Biochemist: The target is a putative bacterial redox protein, a regulator of disulfide bond formation.

Target sequence: MDVTVEQANDAVHFVARNSEGCEVHIDGSPKVGGTGAGMRPMELVLVSLGTCAAMDLVHILKKQRLDLQKLSFRVHGDRDPAAVPAPFTGFSLHFDLYGDLPAAKVERAVALSVEKYCSVGSMLQLSGPISHSCSIHPPAG

Starting minibinder: QSFEEAVEELSDEAIDASFRYEGYSPEYDRRFNRLFDMLREAEKNGSAEELAEAREEYDRLMRRIKEELAQ

Structure prediction before any mutation:
């Protein structure tokens, strides 16, 4: 798997592209010369964790023939702001699932997704614990 | 072992195998999809006979995959 990255300004705005031409914009905060043109590198780590686990969650629920109507989630990473470098030392994911979904099966699917099948999670668990939680909501009308 | 636990056990095995062999062959993908349909039907009906049929399908599919990948 390969990506290419090019500097988009004279500072720290970068554009990444995959082999299919999909783009992601990366930039730093104003404190480090960023212009607000993209997500920060550490934010992309959290996005990667959450979306990797969410893809597995969607697939498991579909295999179980459960009708997931909507999914959203939040991802948080803990870090010591005084450390240099300051890697994440822990992660938490919270999934909001919409549909007529049995709680036991959803909780199992979330656990399998985050703990067993998520490739990003398997890497990041070496940096700190990854916790997960979920809320099940009725179908949107 | 309860019926519900037996369904969950086979479902977990099928999920794991389906991730392991995803995309290897359209034939495998079709058989995994059929297996998940069989599991859903067995659970819906509370049928030990249908669950046994799903177990047999899983076992046949695993033997087929093992043979083909071993060459």
């Amino acid at each position: 798997m390969d990506v290419t990255v090019e500097q988009a300004n004279d500072a720290v705005h970068f554009v990444a592209r995959n082999s299919e031409g999909c783009e992601v914009h990366i930039d730093g905060s104003p404190k480090v010369g960023g212009t607000g043109a993209g997500m920060r590198p550490m934010e992309l780590v959290l996005v990667s964790l959450g979306t990797c686990a969410a893809m597995d969650l969607v697939h498991i629920l579909k295999k179980q023939r459960l009708d997931l109507q909507k999914l959203s989630f939040r991802v948080h990473g803990d870090r010591d702001p005084a450390a240099v470098p300051a890697p994440f030392t822990g992660f938490s994911l919270h999934f909001d699932l919409y549909g007529d979904l049995p709680a036991a099966k959803v909780e199992r699917a979330v656990a399998l997704s985050v703990e067993k099948y998520c490739s990003v999670g398997s890497m990041l668990q070496l940096s700190g614990p990854i916790s997960h939680s979920c809320s099940i909501h009725p179908p949107a009308g | 072992q309860s019926f519900e636990e037996a369904v969950e056990e086979l479902s977990d095995e099928a999920i794991d195998a389906s991730f392991r062999y995803e995309g290897y062959s359209p034939e495998y993908d079709r058989r995994f999809n059929r297996l998940f349909d069989m599991l859903r039907e067995a659970e819906k009906n509370g049928s030990a006979e249908e669950l046994a049929e799903a177990r047999e399908e899983y076992d046949r599919l695993m033997r087929r995959i093992k043979e083909e990948l071993a060459q």

Every structure and binding outcome here comes from computation, not measurement.

The first mutant combines F19->H, F36->E and E43->I. Binder F19 packs against target H59, I60, K63 and Y117, F36 against K63, and E43 pairs with K105. Where is it predicted to stand relative to the starting design?

Structural biologist: Far behind, with no reliable bound pose. Losing two phenylalanines and a salt bridge is probably too much, though no single substitution can be blamed.

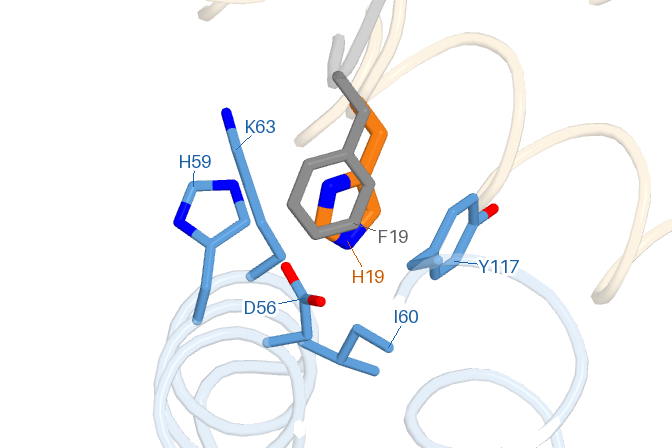
F19->H with target D56, H59, I60, K63 and Y117; old side chains are gray, new ones orange and target residues blue. Throughout, dashed lines are the polar contacts of just the one model drawn; the discussion ignores those that don't recur across predictions.

Biochemist: Next come S18->W, F19->R and E43->D, where S18 hydrogen-bonds to target K63. Is predicted binding stronger or weaker?

Structural biologist: Much weaker, again without a dependable pose. Arginine may suit F19's largely nonpolar site poorly, but the other substitutions could contribute.

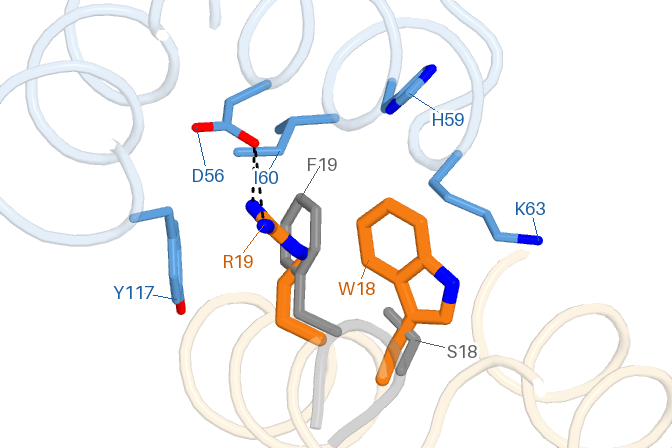
F19->R and S18->W near target H59, I60, K63 and Y117.

Biochemist: D12->L removes a salt bridge with target R108. Does that weaken or strengthen the modelled grip?

Structural biologist: It strengthens it, and this mutant becomes the template. Leucine packs against R108, although binder F19 loses contact with target H59. Covering the arginine's hydrocarbon stem seems worth more here than pairing with its charge.

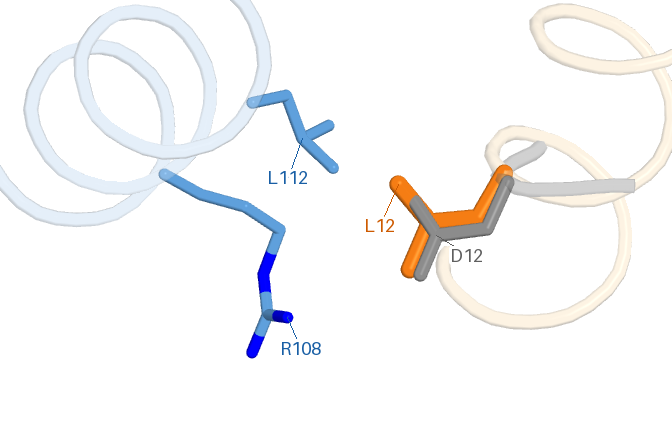
D12->L with target R108 and L112.

Biochemist: G23->H replaces a glycine with no consistent target contact. Where do the predictions place it?

Structural biologist: Ahead, so it joins the template. Histidine makes no lasting contact either, but binder S18 now packs against target K63, F19 against D56, and E22 pairs with K63. Replacing flexible glycine may steady the first helix.

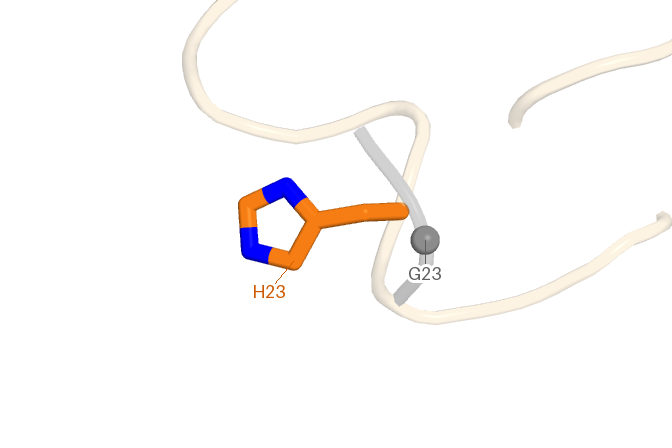
G23->H, with no target residue near enough to draw.

Biochemist: F36->R replaces the ring lying against target K63. Is binding expected to be stronger or weaker?

Structural biologist: Far weaker, and the pose becomes uncertain. The ring is gone, and a positive charge near target K63 and R65 probably adds repulsion.

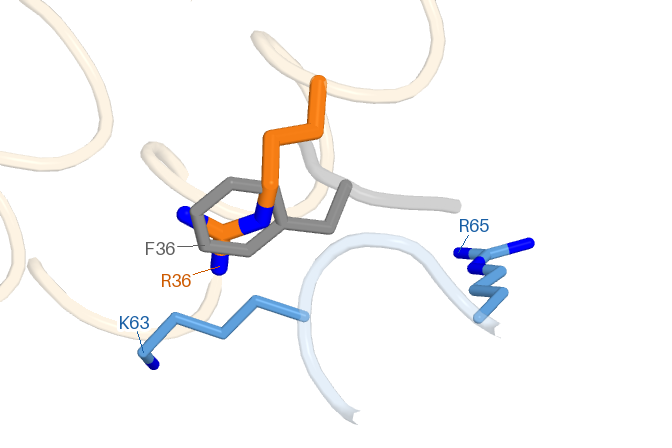
F36->R with target K63 and R65.

Biochemist: Now take S11->E, S18->I and R40->I. Binder S11 grazes target Q64, S18 hydrogen-bonds to and packs against K63, and R40 rests on R65, near the similarly charged K105. What happens to the predicted grip?

Structural biologist: It strengthens, and all three enter the template. E11 forms salt bridges with target K105 and R108, I18 packs against K63, and I40 against Q64 and R65. Binder I15 trades target K63 and Q64 for L112, E22 gains a hydrogen bond to H59, and D29 pairs with K63. Better charge matching plausibly helps, but the substitutions' shares can't be separated.

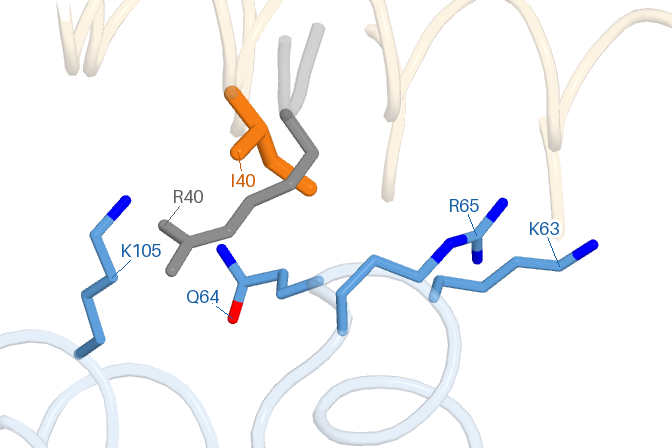
R40->I with target K63, Q64, R65 and K105.

Biochemist: D16->E lengthens an acid that pairs with target K116 and hydrogen-bonds to Y117. Where does it stand in the predictions?

Structural biologist: About level, so the template keeps D16. Glutamate preserves the salt bridge, packs against Y117 and makes a backbone hydrogen bond with it. Either acid apparently reaches.

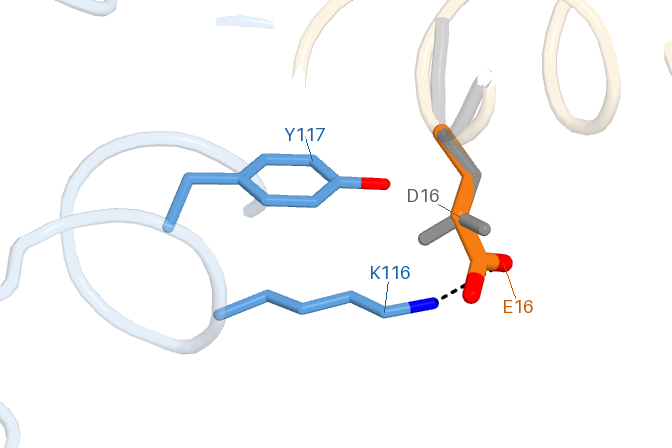
D16->E with target K116 and Y117.

Biochemist: D37->V gives up a salt bridge with target R65. Is modelled binding stronger or weaker?

Structural biologist: Neither, about equal, and D37 stays. Valine only brushes R65, and binder N33 loses its backbone hydrogen bond to that residue. These contacts with a target loop seem to add little.

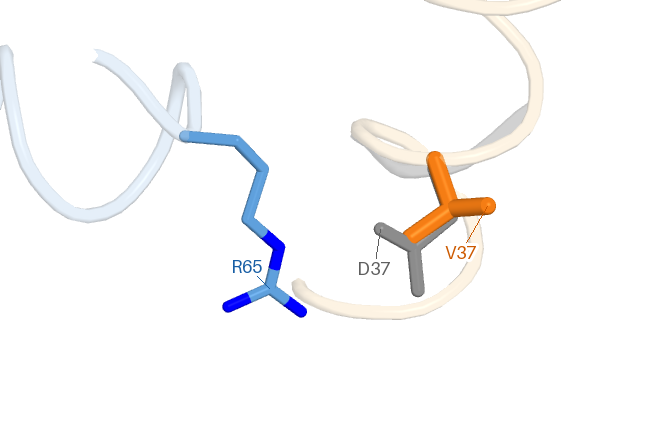
D37->V with target R65.

Biochemist: D29->W replaces an acid paired with target K63. How does the computed grip respond?

Structural biologist: It weakens sharply, even though tryptophan packs against target H59 and K63 and makes a backbone hydrogen bond with K63. The lost charge may matter more, or the ring may fit awkwardly.

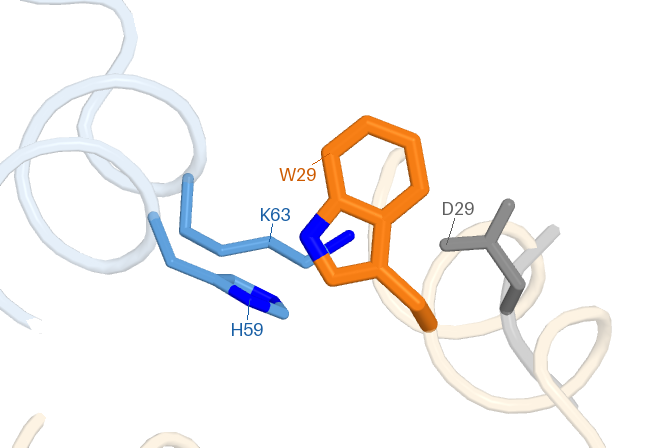
D29->W with target H59 and K63.

Biochemist: Binder N33 hydrogen-bonds to target K63 and, through backbone, to R65. Where is N33->D predicted to stand?

Structural biologist: Roughly level, so it isn't kept. Aspartate retains the backbone bond and forms salt bridges with both residues. The cost of stripping water from the charges may offset the gain.

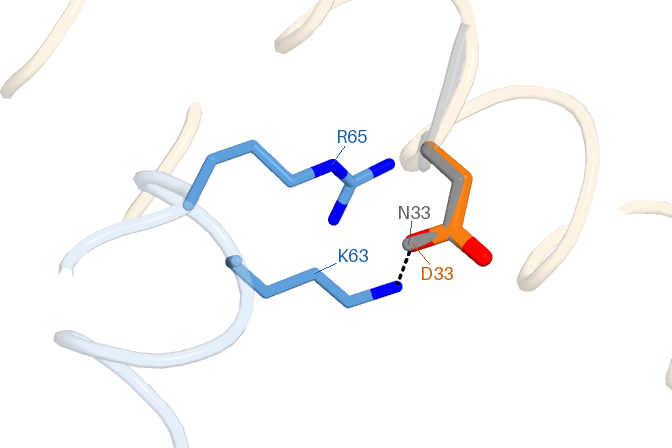
N33->D with target K63 and R65.

Biochemist: E22->Q neutralizes a residue that hydrogen-bonds to target H59 and pairs with K63. Is predicted binding stronger or weaker?

Structural biologist: Weaker. Glutamine keeps the hydrogen bond but loses the salt bridge. With the shape so similar, the charge is the likely difference.

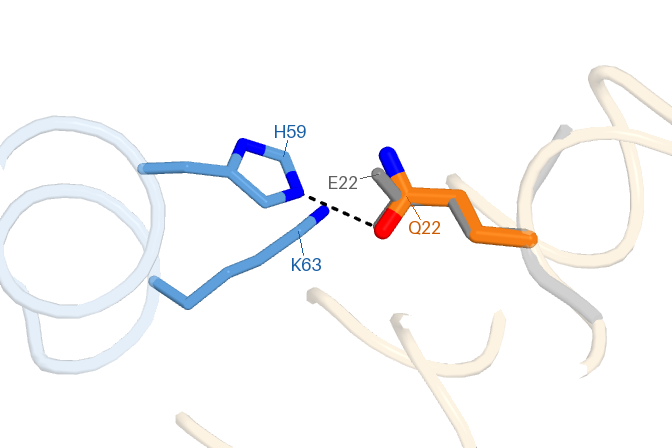
E22->Q with target H59 and K63.

Biochemist: What does E22->P, replacing that same glutamate, do to the expected grip?

Structural biologist: It weakens it. Proline holds neither contact and may distort the helix. Binder I18 gains packing on target H59 and N33 on R65, while I40 leaves Q64. Both substitutions at 22 point to a need for the acid.

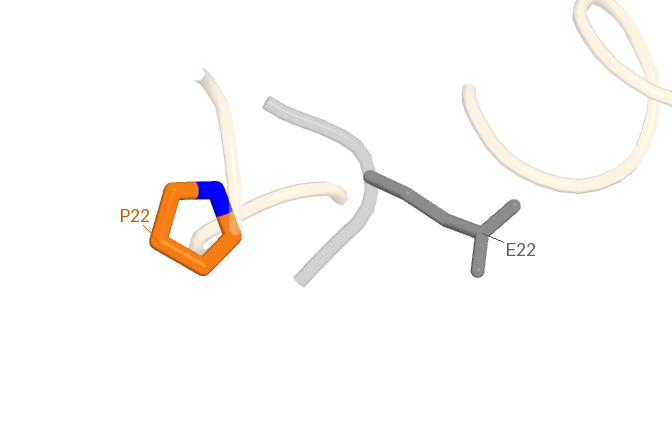
E22->P, with the old binder superimposed on the new pose and no target residue close enough to show.

Biochemist: Consider E8->Q, N33->D and F36->M. Binder E8 pairs with target R108, N33 bonds to K63 and R65, and F36 packs against K63 and Q64. Where do the predictions put this mutant?

Structural biologist: Behind the template. Q8 hydrogen-bonds to and packs against R108, D33 forms its two salt bridges, and M36 touches both of the ring's partners. Since N33->D alone makes little difference, the lost charge at 8 or the lost ring at 36 is the likelier cause.

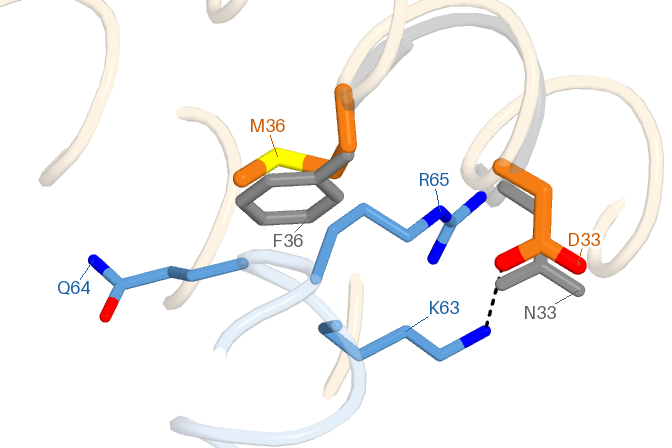
N33->D and F36->M with target K63, Q64 and R65.

Biochemist: F36->L alone puts another hydrophobic residue where the ring meets target K63 and Q64. Is computed binding stronger or weaker?

Structural biologist: Much weaker. Leucine reaches only K63. Binder E11 also loses its salt bridge with target R108, and I15 its packing on L112 and Y117. The broad ring may help seat both helices.

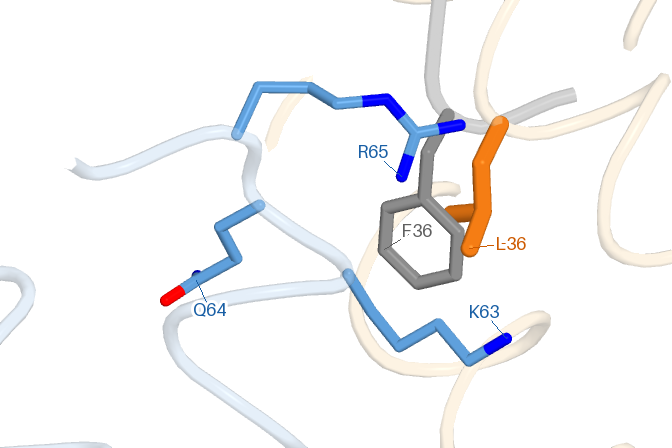
F36->L with target K63, Q64 and R65.

Biochemist: Binder F19 now packs against target D56, I60 and Y117. Does F19->L weaken or strengthen the modelled grip?

Structural biologist: It weakens it greatly. Leucine keeps I60 and Y117 but misses D56, and new packing of binder D16 against Y117 doesn't compensate. The site seems to need phenylalanine's size and flat face, which would fit the histidine and arginine mutants too.

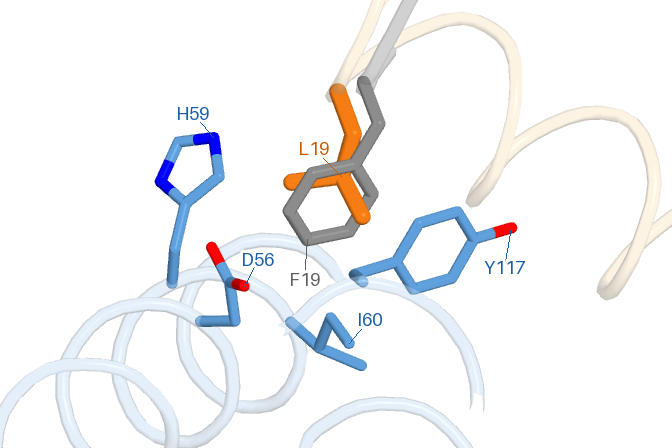
F19->L with target D56, H59, I60 and Y117.

Biochemist: Take I18->V, Y24->E and N33->D. Binder I18 packs against target K63, Y24 has no regular contact, and N33 bonds to K63 and R65. Where is the mutant expected to stand?

Structural biologist: About level, leaving the template unchanged. V18 still packs against K63, E24 makes no persistent contact, and D33 again pairs with K63 and R65. All three seem tolerated, though opposing effects could cancel.

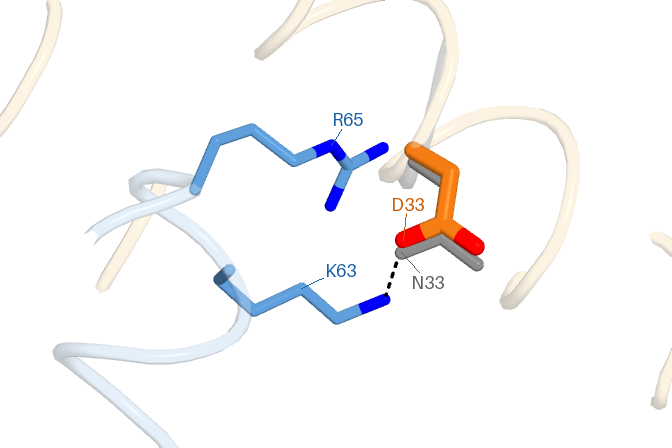
N33->D with target K63 and R65.

Biochemist: E11->I replaces the acid that pairs with target K105 and R108 and packs against R108. Is predicted binding stronger or weaker?

Structural biologist: Weaker. Isoleucine only skims target Q64 and R108, and both salt bridges disappear. Position 11 apparently benefits from charge, unlike neighbouring 12.

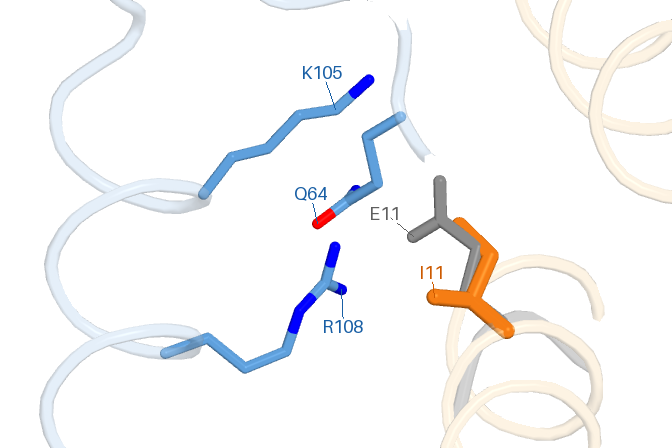
E11->I with target Q64, K105 and R108.

Biochemist: Which design is best overall?

Structural biologist: The template carrying D12->L, G23->H, S11->E, S18->I and R40->I. It is predicted to bind far better than the start, with a confidently modelled interface.

Final sequence: QSFEEAVEELELEAIDAIFRYEHYSPEYDRRFNRLFDMLIEAEKNGSAEELAEAREEYDRLMRRIKEELAQ

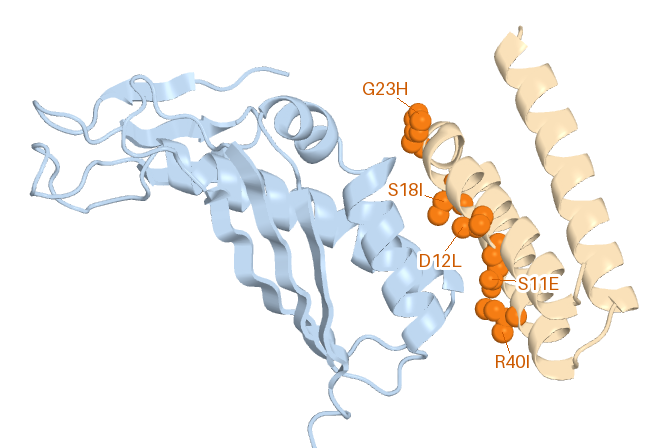
The final complex, with the target pale blue, the binder pale orange and side chains that differ from the start as orange spheres.

Biochemist: What does this target want from a binder?

Structural biologist: The predictions favor nonpolar packing surrounded by well-placed acids. Binder F19 covers target D56, I60 and Y117, and F36 lies against K63 and Q64; phenylalanine beats every alternative tried at both. L12 packs against target R108. I15, I18 and I40 complete the nonpolar surface, though none is tested alone. Away from the contacts, histidine is preferred to glycine at 23.

The acids that seem to matter most are binder E11, facing target K105 and R108, and E22 and D29, facing K63. Either acid serves at 16, while charge at 33 or 37 adds little. The predictions argue against shrinking either phenylalanine, putting positive charge at 36, or replacing those key acids with neutral side chains, even one that makes extra contacts.